User: The target is a DUF5659 domain-containing protein from Bacillus: MKYKDIYAKWLATELIKRGHELEKVVPNPERSKFYIFVFVNTEALIEDLVEITKAKHSLQKLVI

The starting antibody Fv has these heavy (HC) and light (LC) chains: VH: QVQLVQSGAEVKKPGASVKVSCKAFGYTFLNYVIHWVRQAPGQGLEWVGWIIPAADIKRYAQKFQGRVTMTRDTSISTAYMELSRLRSDDTAVYYCARASLQAIFILDSWGQGTMVTVSS VL: DIQMTQSPSSVSASVGDRVTIACQASQYISNRLNWYQQRPGKAPQLLIYKASNLQSGVPSRFSGSGSGTDFTLTINSLQPEDFATYYCQQSSKSPATFGGGTKLEIK

Backbone model:
Amino acid sequence: MKYKDIYAKWLATELIKRGHELEKVVPNPERSKFYIFVFVNTEALIEDLVEITKAKHSLQKLVI
Amino acid sequence: QVQLVQSGAEVKKPGASVKVSCKAFGYTFLNYVIHWVRQAPGQGLEWVGWIIPAADIKRYAQKFQGRVTMTRDTSISTAYMELSRLRSDDTAVYYCARASLQAIFILDSWGQGTMVTVSS
Amino acid sequence: DIQMTQSPSSVSASVGDRVTIACQASQYISNRLNWYQQRPGKAPQLLIYKASNLQSGVPSRFSGSGSGTDFTLTINSLQPEDFATYYCQQSSKSPATFGGGTKLEIK
């Protein structure tokens, strides 16, 4: 797909820090006062999403 | 009517910092992106960065990374741009401009500009 | 970064003339091209967005065309208030970049 929807503000912030291109921000129709951050979908974006998700999951395991 | 009102002209010495304000009127501040764009005397337009006030998310042009900070105060519908370690080639008029969240690079209303002069 | 090249850098014209200003992007930007008008001593104002859409309040004598890398702004029947500097700006990729400007002067 040409775009990737990101629902978490913290994840969108991290992707912006890594230089990924934000296309637009739209209201979340299912969750009042929340947003959907729409990024340009690239291989680099998907690679970072996998990396960030694995790192968060691993940290959650270590805290237990 | 939509209006962006900026703070007054500043004269600074090299190495100092400047903070420019941009107060929004006539629209819902949290529904828009605020961009900062500068124009050196007799020169064209140069994008500095943007802030999304609703989420406090920012992106800066690489040239300014490490020297610029964009903030906002949502209670008074105001955006700020602070530029540090000023050099003479930072002398410019600094504009704020807004863009819809649905079209983040279409700058549909601009402030009047703030002249920042950096001289020894 | 996407470089935006405007031509001509300046043009001299009379009230009533038709003027065409060109803007070229260094890479494909689809229709993601905006035009701004800047009168001397004033802030820029949005004129056209997405290559061909007139901003609210802009007279119909202004038109934009183009797609991909080559774009034009056309002003039909110039009026005294149209003497200004015109900037194109791509909105396809960060950082947003502007053309060098085209100064339209009265003959």

Where do they meet?

Advisor: The site centers on the target stretch from G19 to V25, together with helix residues K9 and I16 and strand residues Y3, Y35 and F37. Numbering is sequential along each chain, and antibody residues carry HC or LC. All structures and mutation effects here are computed from models of the interface, not measured.

User: With that as the parent sequence, what does LC R32Y do?

Advisor: It is strongly disfavored by the calculation. In CDR-L1, LC R32 forms a salt bridge with target E23 and a hydrogen bond with Y3. The variant has no reliable pose, possibly because tyrosine cannot supply the charge.

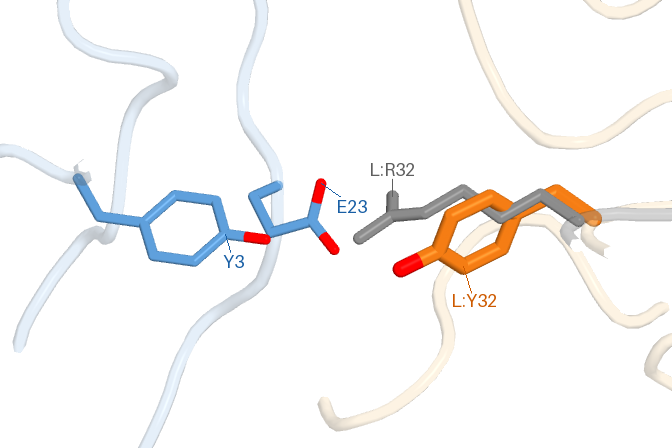
LC R32Y near target Y3 and E23, with the old side chain gray, the new one orange and target residues blue. Only one of the repeated predictions is pictured each time, with dashes for its possible hydrogen bonds; the description keeps to bonds found in a majority of the models.

User: And HC L30F?

Advisor: This variant is a far poorer predicted binder. The CDR-H1 leucine only grazes target Y35, which does little to explain why phenylalanine leaves the complex without a dependable model.

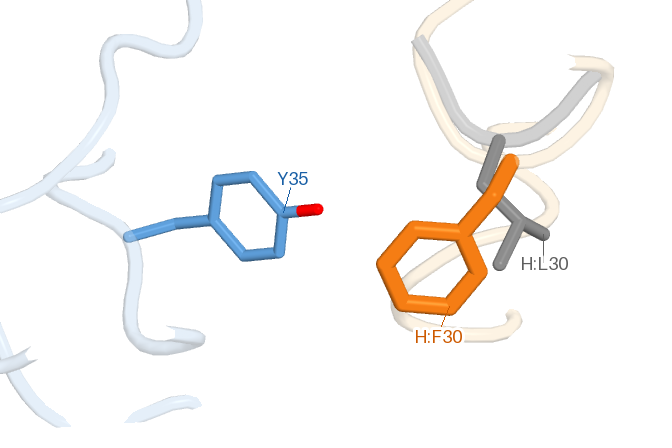
HC L30F overlaid on the parent pose, beside target Y35.

User: What about HC L101I?

Advisor: It is predicted to be highly deleterious. HC L101, in CDR-H3, lies against target V25 and shares a backbone hydrogen bond with it. Isoleucine branches closer to the backbone and may disturb that pairing, though its placement is uncertain.

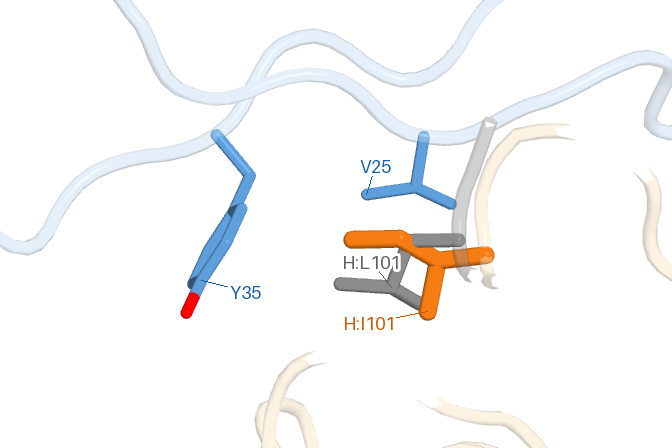
HC L101I with target V25 and Y35.

User: How does HC L101Y fare?

Advisor: It is expected to be a much weaker binder, and no convincing pose emerges. Together with isoleucine, this suggests that the space beside target V25 suits leucine's particular shape.

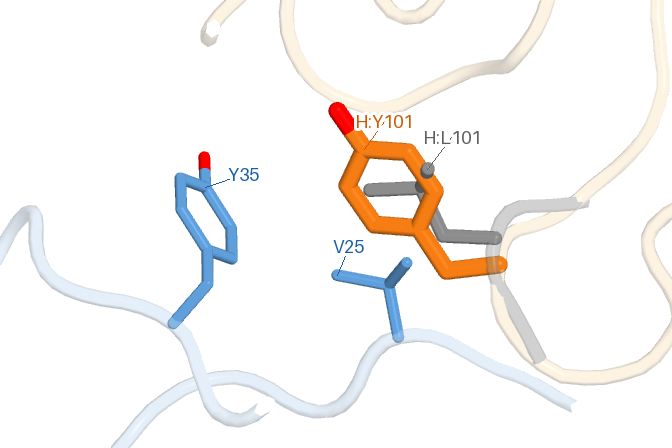
HC L101Y with target V25 and Y35.

User: What happens with HC W50L?

Advisor: The calculation strongly disfavors it. The CDR-H2 tryptophan rests on target L22. Leucine may be too small to replace that broad ring, and the variant cannot be placed reliably.

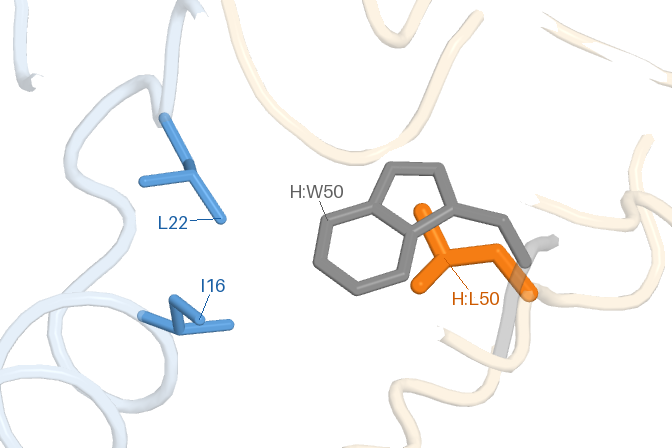
HC W50L near target I16 and L22.

User: And HC I104W?

Advisor: The result is a far poorer predicted binder. HC I104, in CDR-H3, also contacts target L22. Tryptophan may crowd the strand edge, but there is no trustworthy pose to confirm that.

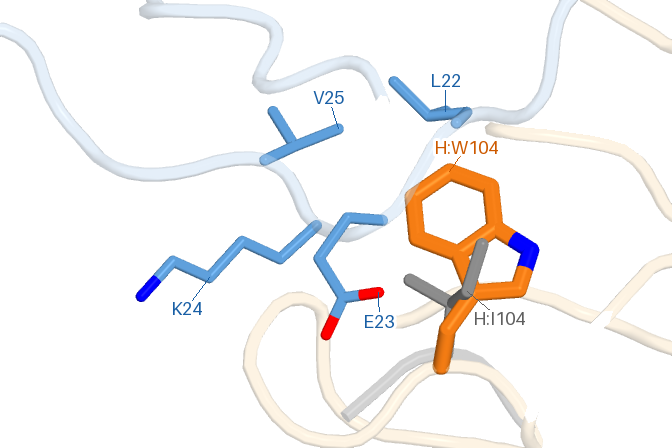
HC I104W overlaid on the parent pose, with target L22, E23, K24 and V25.

User: What does HC A54V do?

Advisor: It is predicted to be beneficial, and this variant becomes the parent sequence. Both residues sit against target Y35 from CDR-H2, but valine's extra methyl groups plausibly cover the ring better.

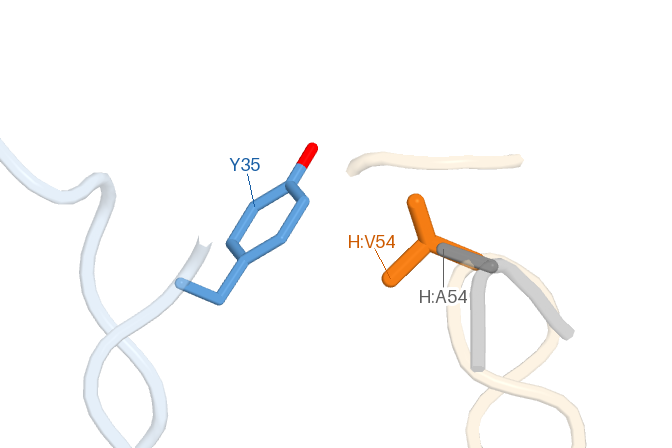
HC A54V beside target Y35.

User: How about LC S92L?

Advisor: It is predicted to be neutral, so the parent sequence stays. The CDR-L3 serine brushes target E21, while leucine brushes both M1 and E21, and neighboring LC K93 settles against E21. These additions apparently count for little.

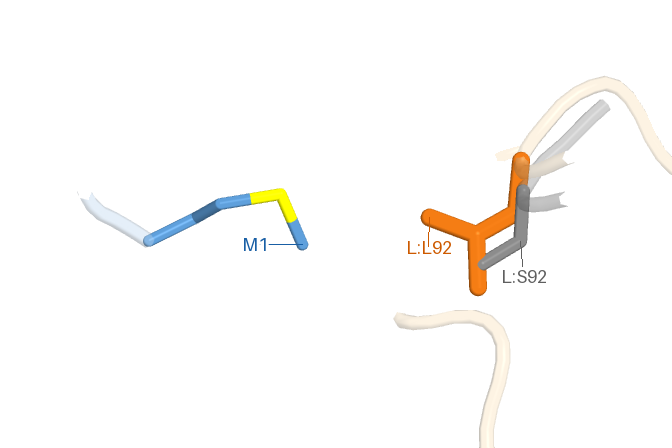
LC S92L near target M1.

User: What about HC L101Y + LC K93D + LC S94L?

Advisor: The combination is heavily disfavored by the calculation and yields no reliable pose. In the parent, LC K93 skims target E21 and LC S94 hydrogen-bonds to it. HC L101Y, beside target V25, was already damaging alone, so the LC mutations cannot be judged separately.

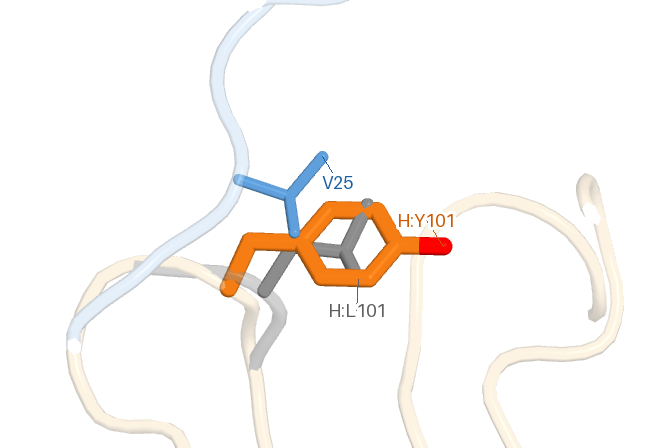
HC L101Y overlaid on the parent pose, beside target V25.

User: And HC F105S?

Advisor: This variant is expected to be a weaker binder. Neither residue at this CDR-H3 position touches the target consistently, so the contacts do not explain the loss.

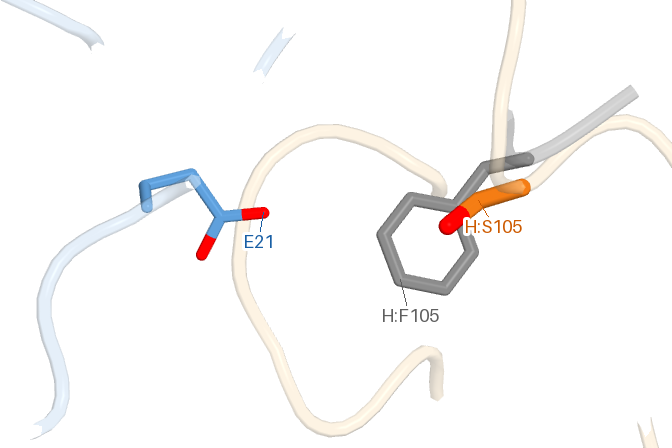
HC F105S near target E21.

User: What does HC R59K change?

Advisor: Predicted binding is about the same, and arginine stays. From CDR-H2, it contacts target I16 and G19, hydrogen-bonds to the G19 and H20 backbones, and pairs with E21. Lysine only lies against I16 and bonds to its backbone, suggesting that the wider network is dispensable.

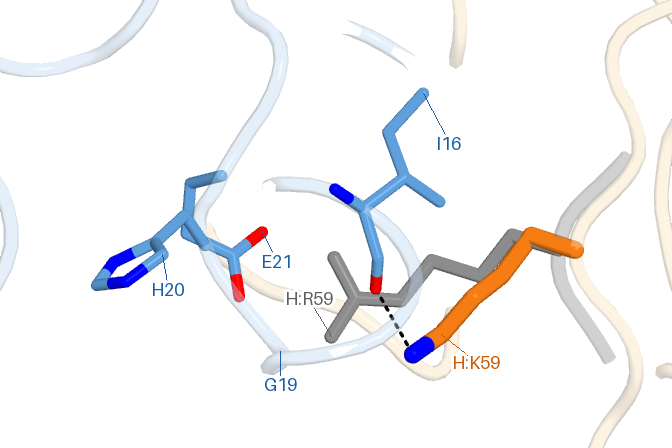
HC R59K with target I16, G19, H20 and E21.

User: And LC R32K?

Advisor: It is predicted to be neutral and is not carried forward. Lysine loses the hydrogen bond to target Y3 but keeps the E23 salt bridge. Given the tyrosine result, positive charge seems to matter most here.

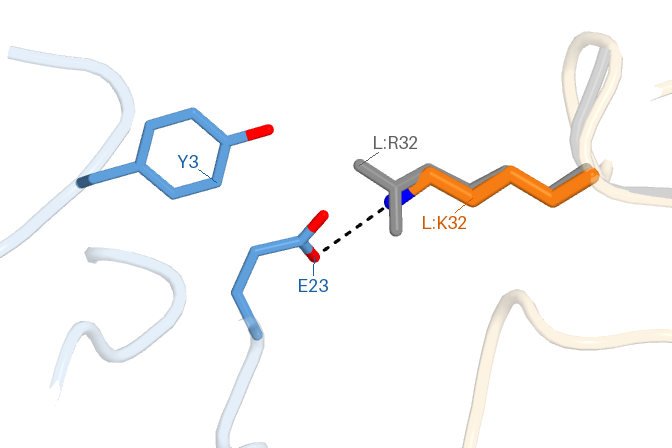
LC R32K with target Y3 and E23.

User: How does HC V54L + HC I104L + LC S94N fare?

Advisor: It is a poorer predicted binder. HC L54 still meets target Y35, and HC L104 extends from L22 to E23 and K24, but LC N94 keeps only the backbone hydrogen bond to E21. Elsewhere, HC W50 loses target L22 and HC I57 loses K9. The interface may have shifted, with no single mutation clearly responsible.

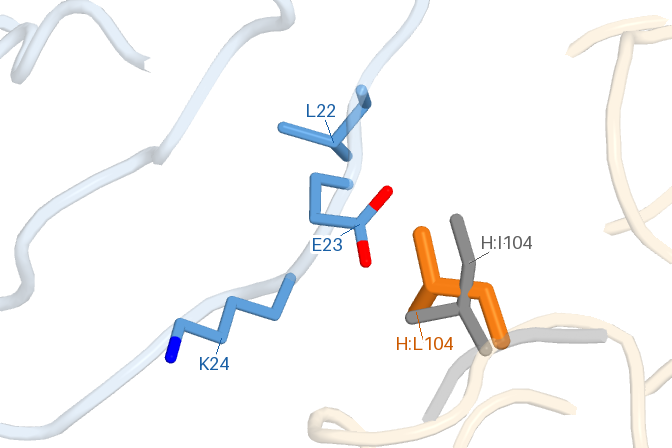
HC I104L with target L22, E23 and K24.

User: What about HC A55L + HC I57V + LC R32S?

Advisor: Together they are predicted to be deleterious. HC L55 keeps the backbone bond to target K9 and the F37 contact, adding packing against K9 and Y35. However, HC I57 nestles against target K9, I16 and F37, whereas valine only skims the helix, and LC S32 loses both Y3 and E23. Those losses probably outweigh the gain.

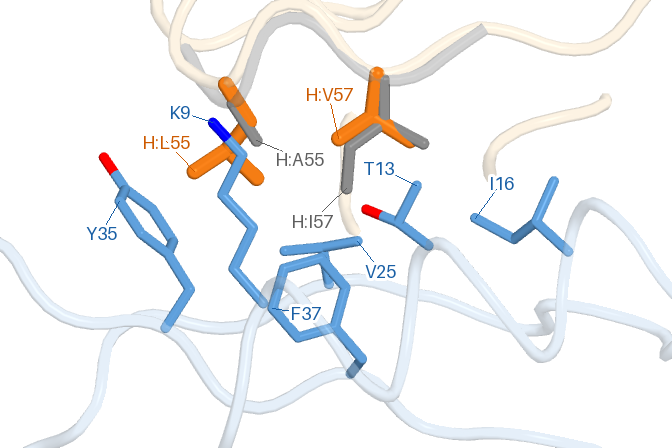
HC A55L + HC I57V with target K9, T13, I16, V25, Y35 and F37.

User: And HC V54T?

Advisor: A much weaker binder is expected, with no dependable pose. Threonine puts a hydroxyl in place of a valine methyl group, so the contact with target Y35 appears to favor a nonpolar surface.

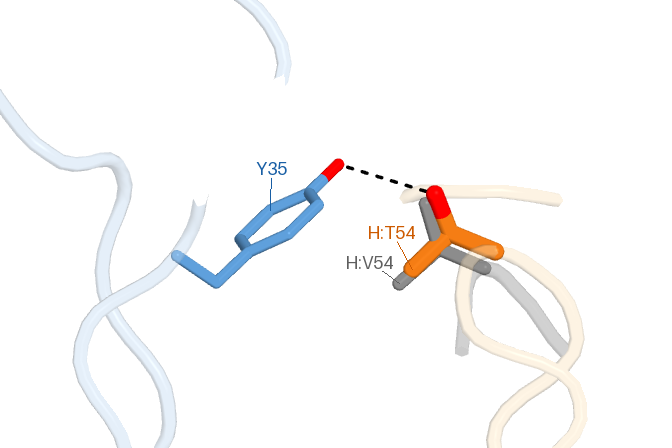
HC V54T beside target Y35.

User: What happens with HC V33I + HC F105K + LC S30D?

Advisor: This variant is favored by the calculation and becomes the parent sequence. Where phenylalanine made no lasting contact, HC K105 forms a salt bridge with target E21 and a hydrogen bond to the L22 backbone. HC I104 also gains target E23. The other mutated positions, in CDR-H1 and CDR-L1, lack steady contacts before and after. Lysine is the likeliest contributor, although no variant isolates it.

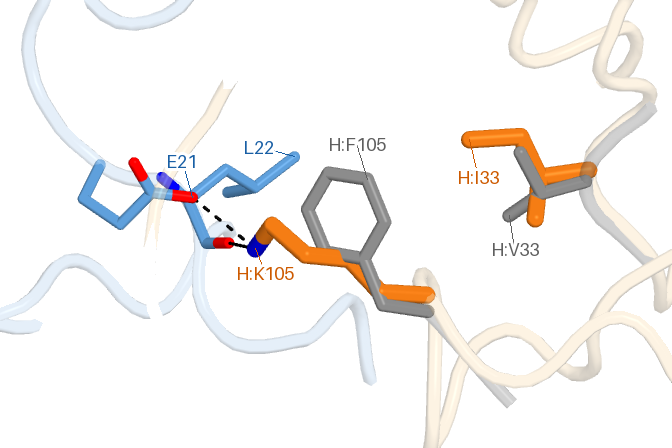
HC F105K + HC V33I with target E21 and L22.

User: How about HC I104S + LC K93R + LC S94G?

Advisor: It is predicted to be severely deleterious. HC S104 trades packing against target L22 and E23 for a hydrogen bond to the E23 backbone, and LC G94 retains only its backbone bond to E21. New packing of LC R93 on target E21, HC I57 on I16 and HC L101 on Y35 does not compensate. Losing isoleucine's nonpolar contact is one plausible cause.

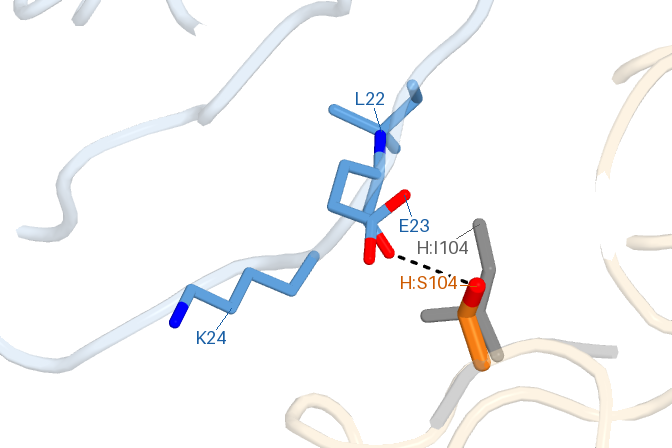
HC I104S with target L22, E23 and K24.

User: And LC S94D?

Advisor: It is a better predicted binder and becomes the parent sequence. Aspartate keeps the backbone bond to target E21 but loses serine's side-chain bond and brings like charges together, so its own contacts do not explain the gain. The benefit may be indirect: HC I57 gains packing against target I16, HC R59 bonds to the I16 backbone, and LC K93 settles against E21.

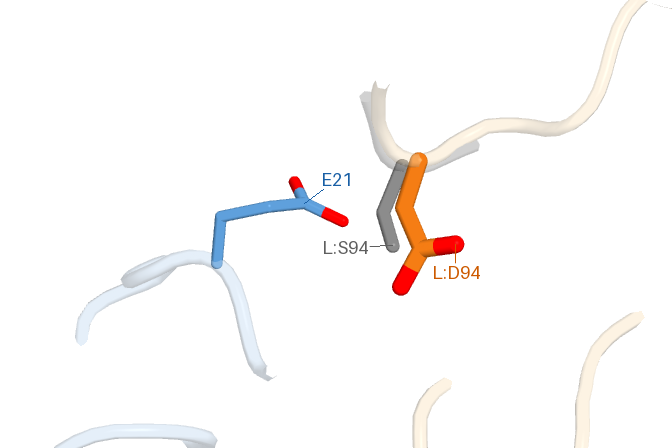
LC S94D beside target E21.

User: Which sequence ranks highest overall?

Advisor: The one carrying HC V33I + HC A54V + HC F105K + LC S30D + LC S94D. It has a confidently modelled interface and is expected to be a much stronger binder than the start.

Its sequence is: VH: QVQLVQSGAEVKKPGASVKVSCKAFGYTFLNYIIHWVRQAPGQGLEWVGWIIPVADIKRYAQKFQGRVTMTRDTSISTAYMELSRLRSDDTAVYYCARASLQAIKILDSWGQGTMVTVSS VL: DIQMTQSPSSVSASVGDRVTIACQASQYIDNRLNWYQQRPGKAPQLLIYKASNLQSGVPSRFSGSGSGTDFTLTINSLQPEDFATYYCQQSSKDPATFGGGTKLEIK

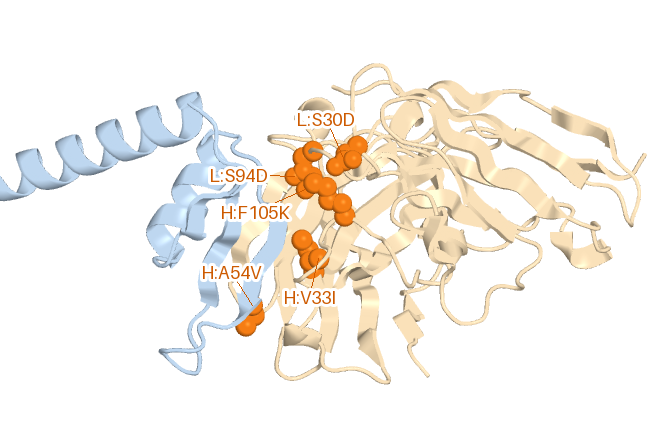
The final complex, with the target pale blue, the antibody pale orange and side chains differing from the start as orange spheres.

User: What does this target want from a binder?

Advisor: The predictions favor closely fitted nonpolar side chains: HC W50 and HC I104 around target L22, HC I57 against I16 and F37, HC V54 on Y35, and HC L101 on V25. Hydrogen bonds involving the backbone tie HC L101 and HC Q102 to target V25, and HC A55 to K9.

Around that core, they favor positive charges facing the target's glutamates: arginine or lysine at LC 32 for E23, and probably lysine at HC 105 for E21. Either basic residue serves at HC 59, bonding to the target backbone around I16. Aspartate is preferred to serine at LC 94 despite the nearby E21.

They disfavor aromatic replacements at HC 30, HC 101, HC 104 and LC 32, isoleucine at HC 101, leucine at HC 50, threonine at HC 54 and serine at HC 105.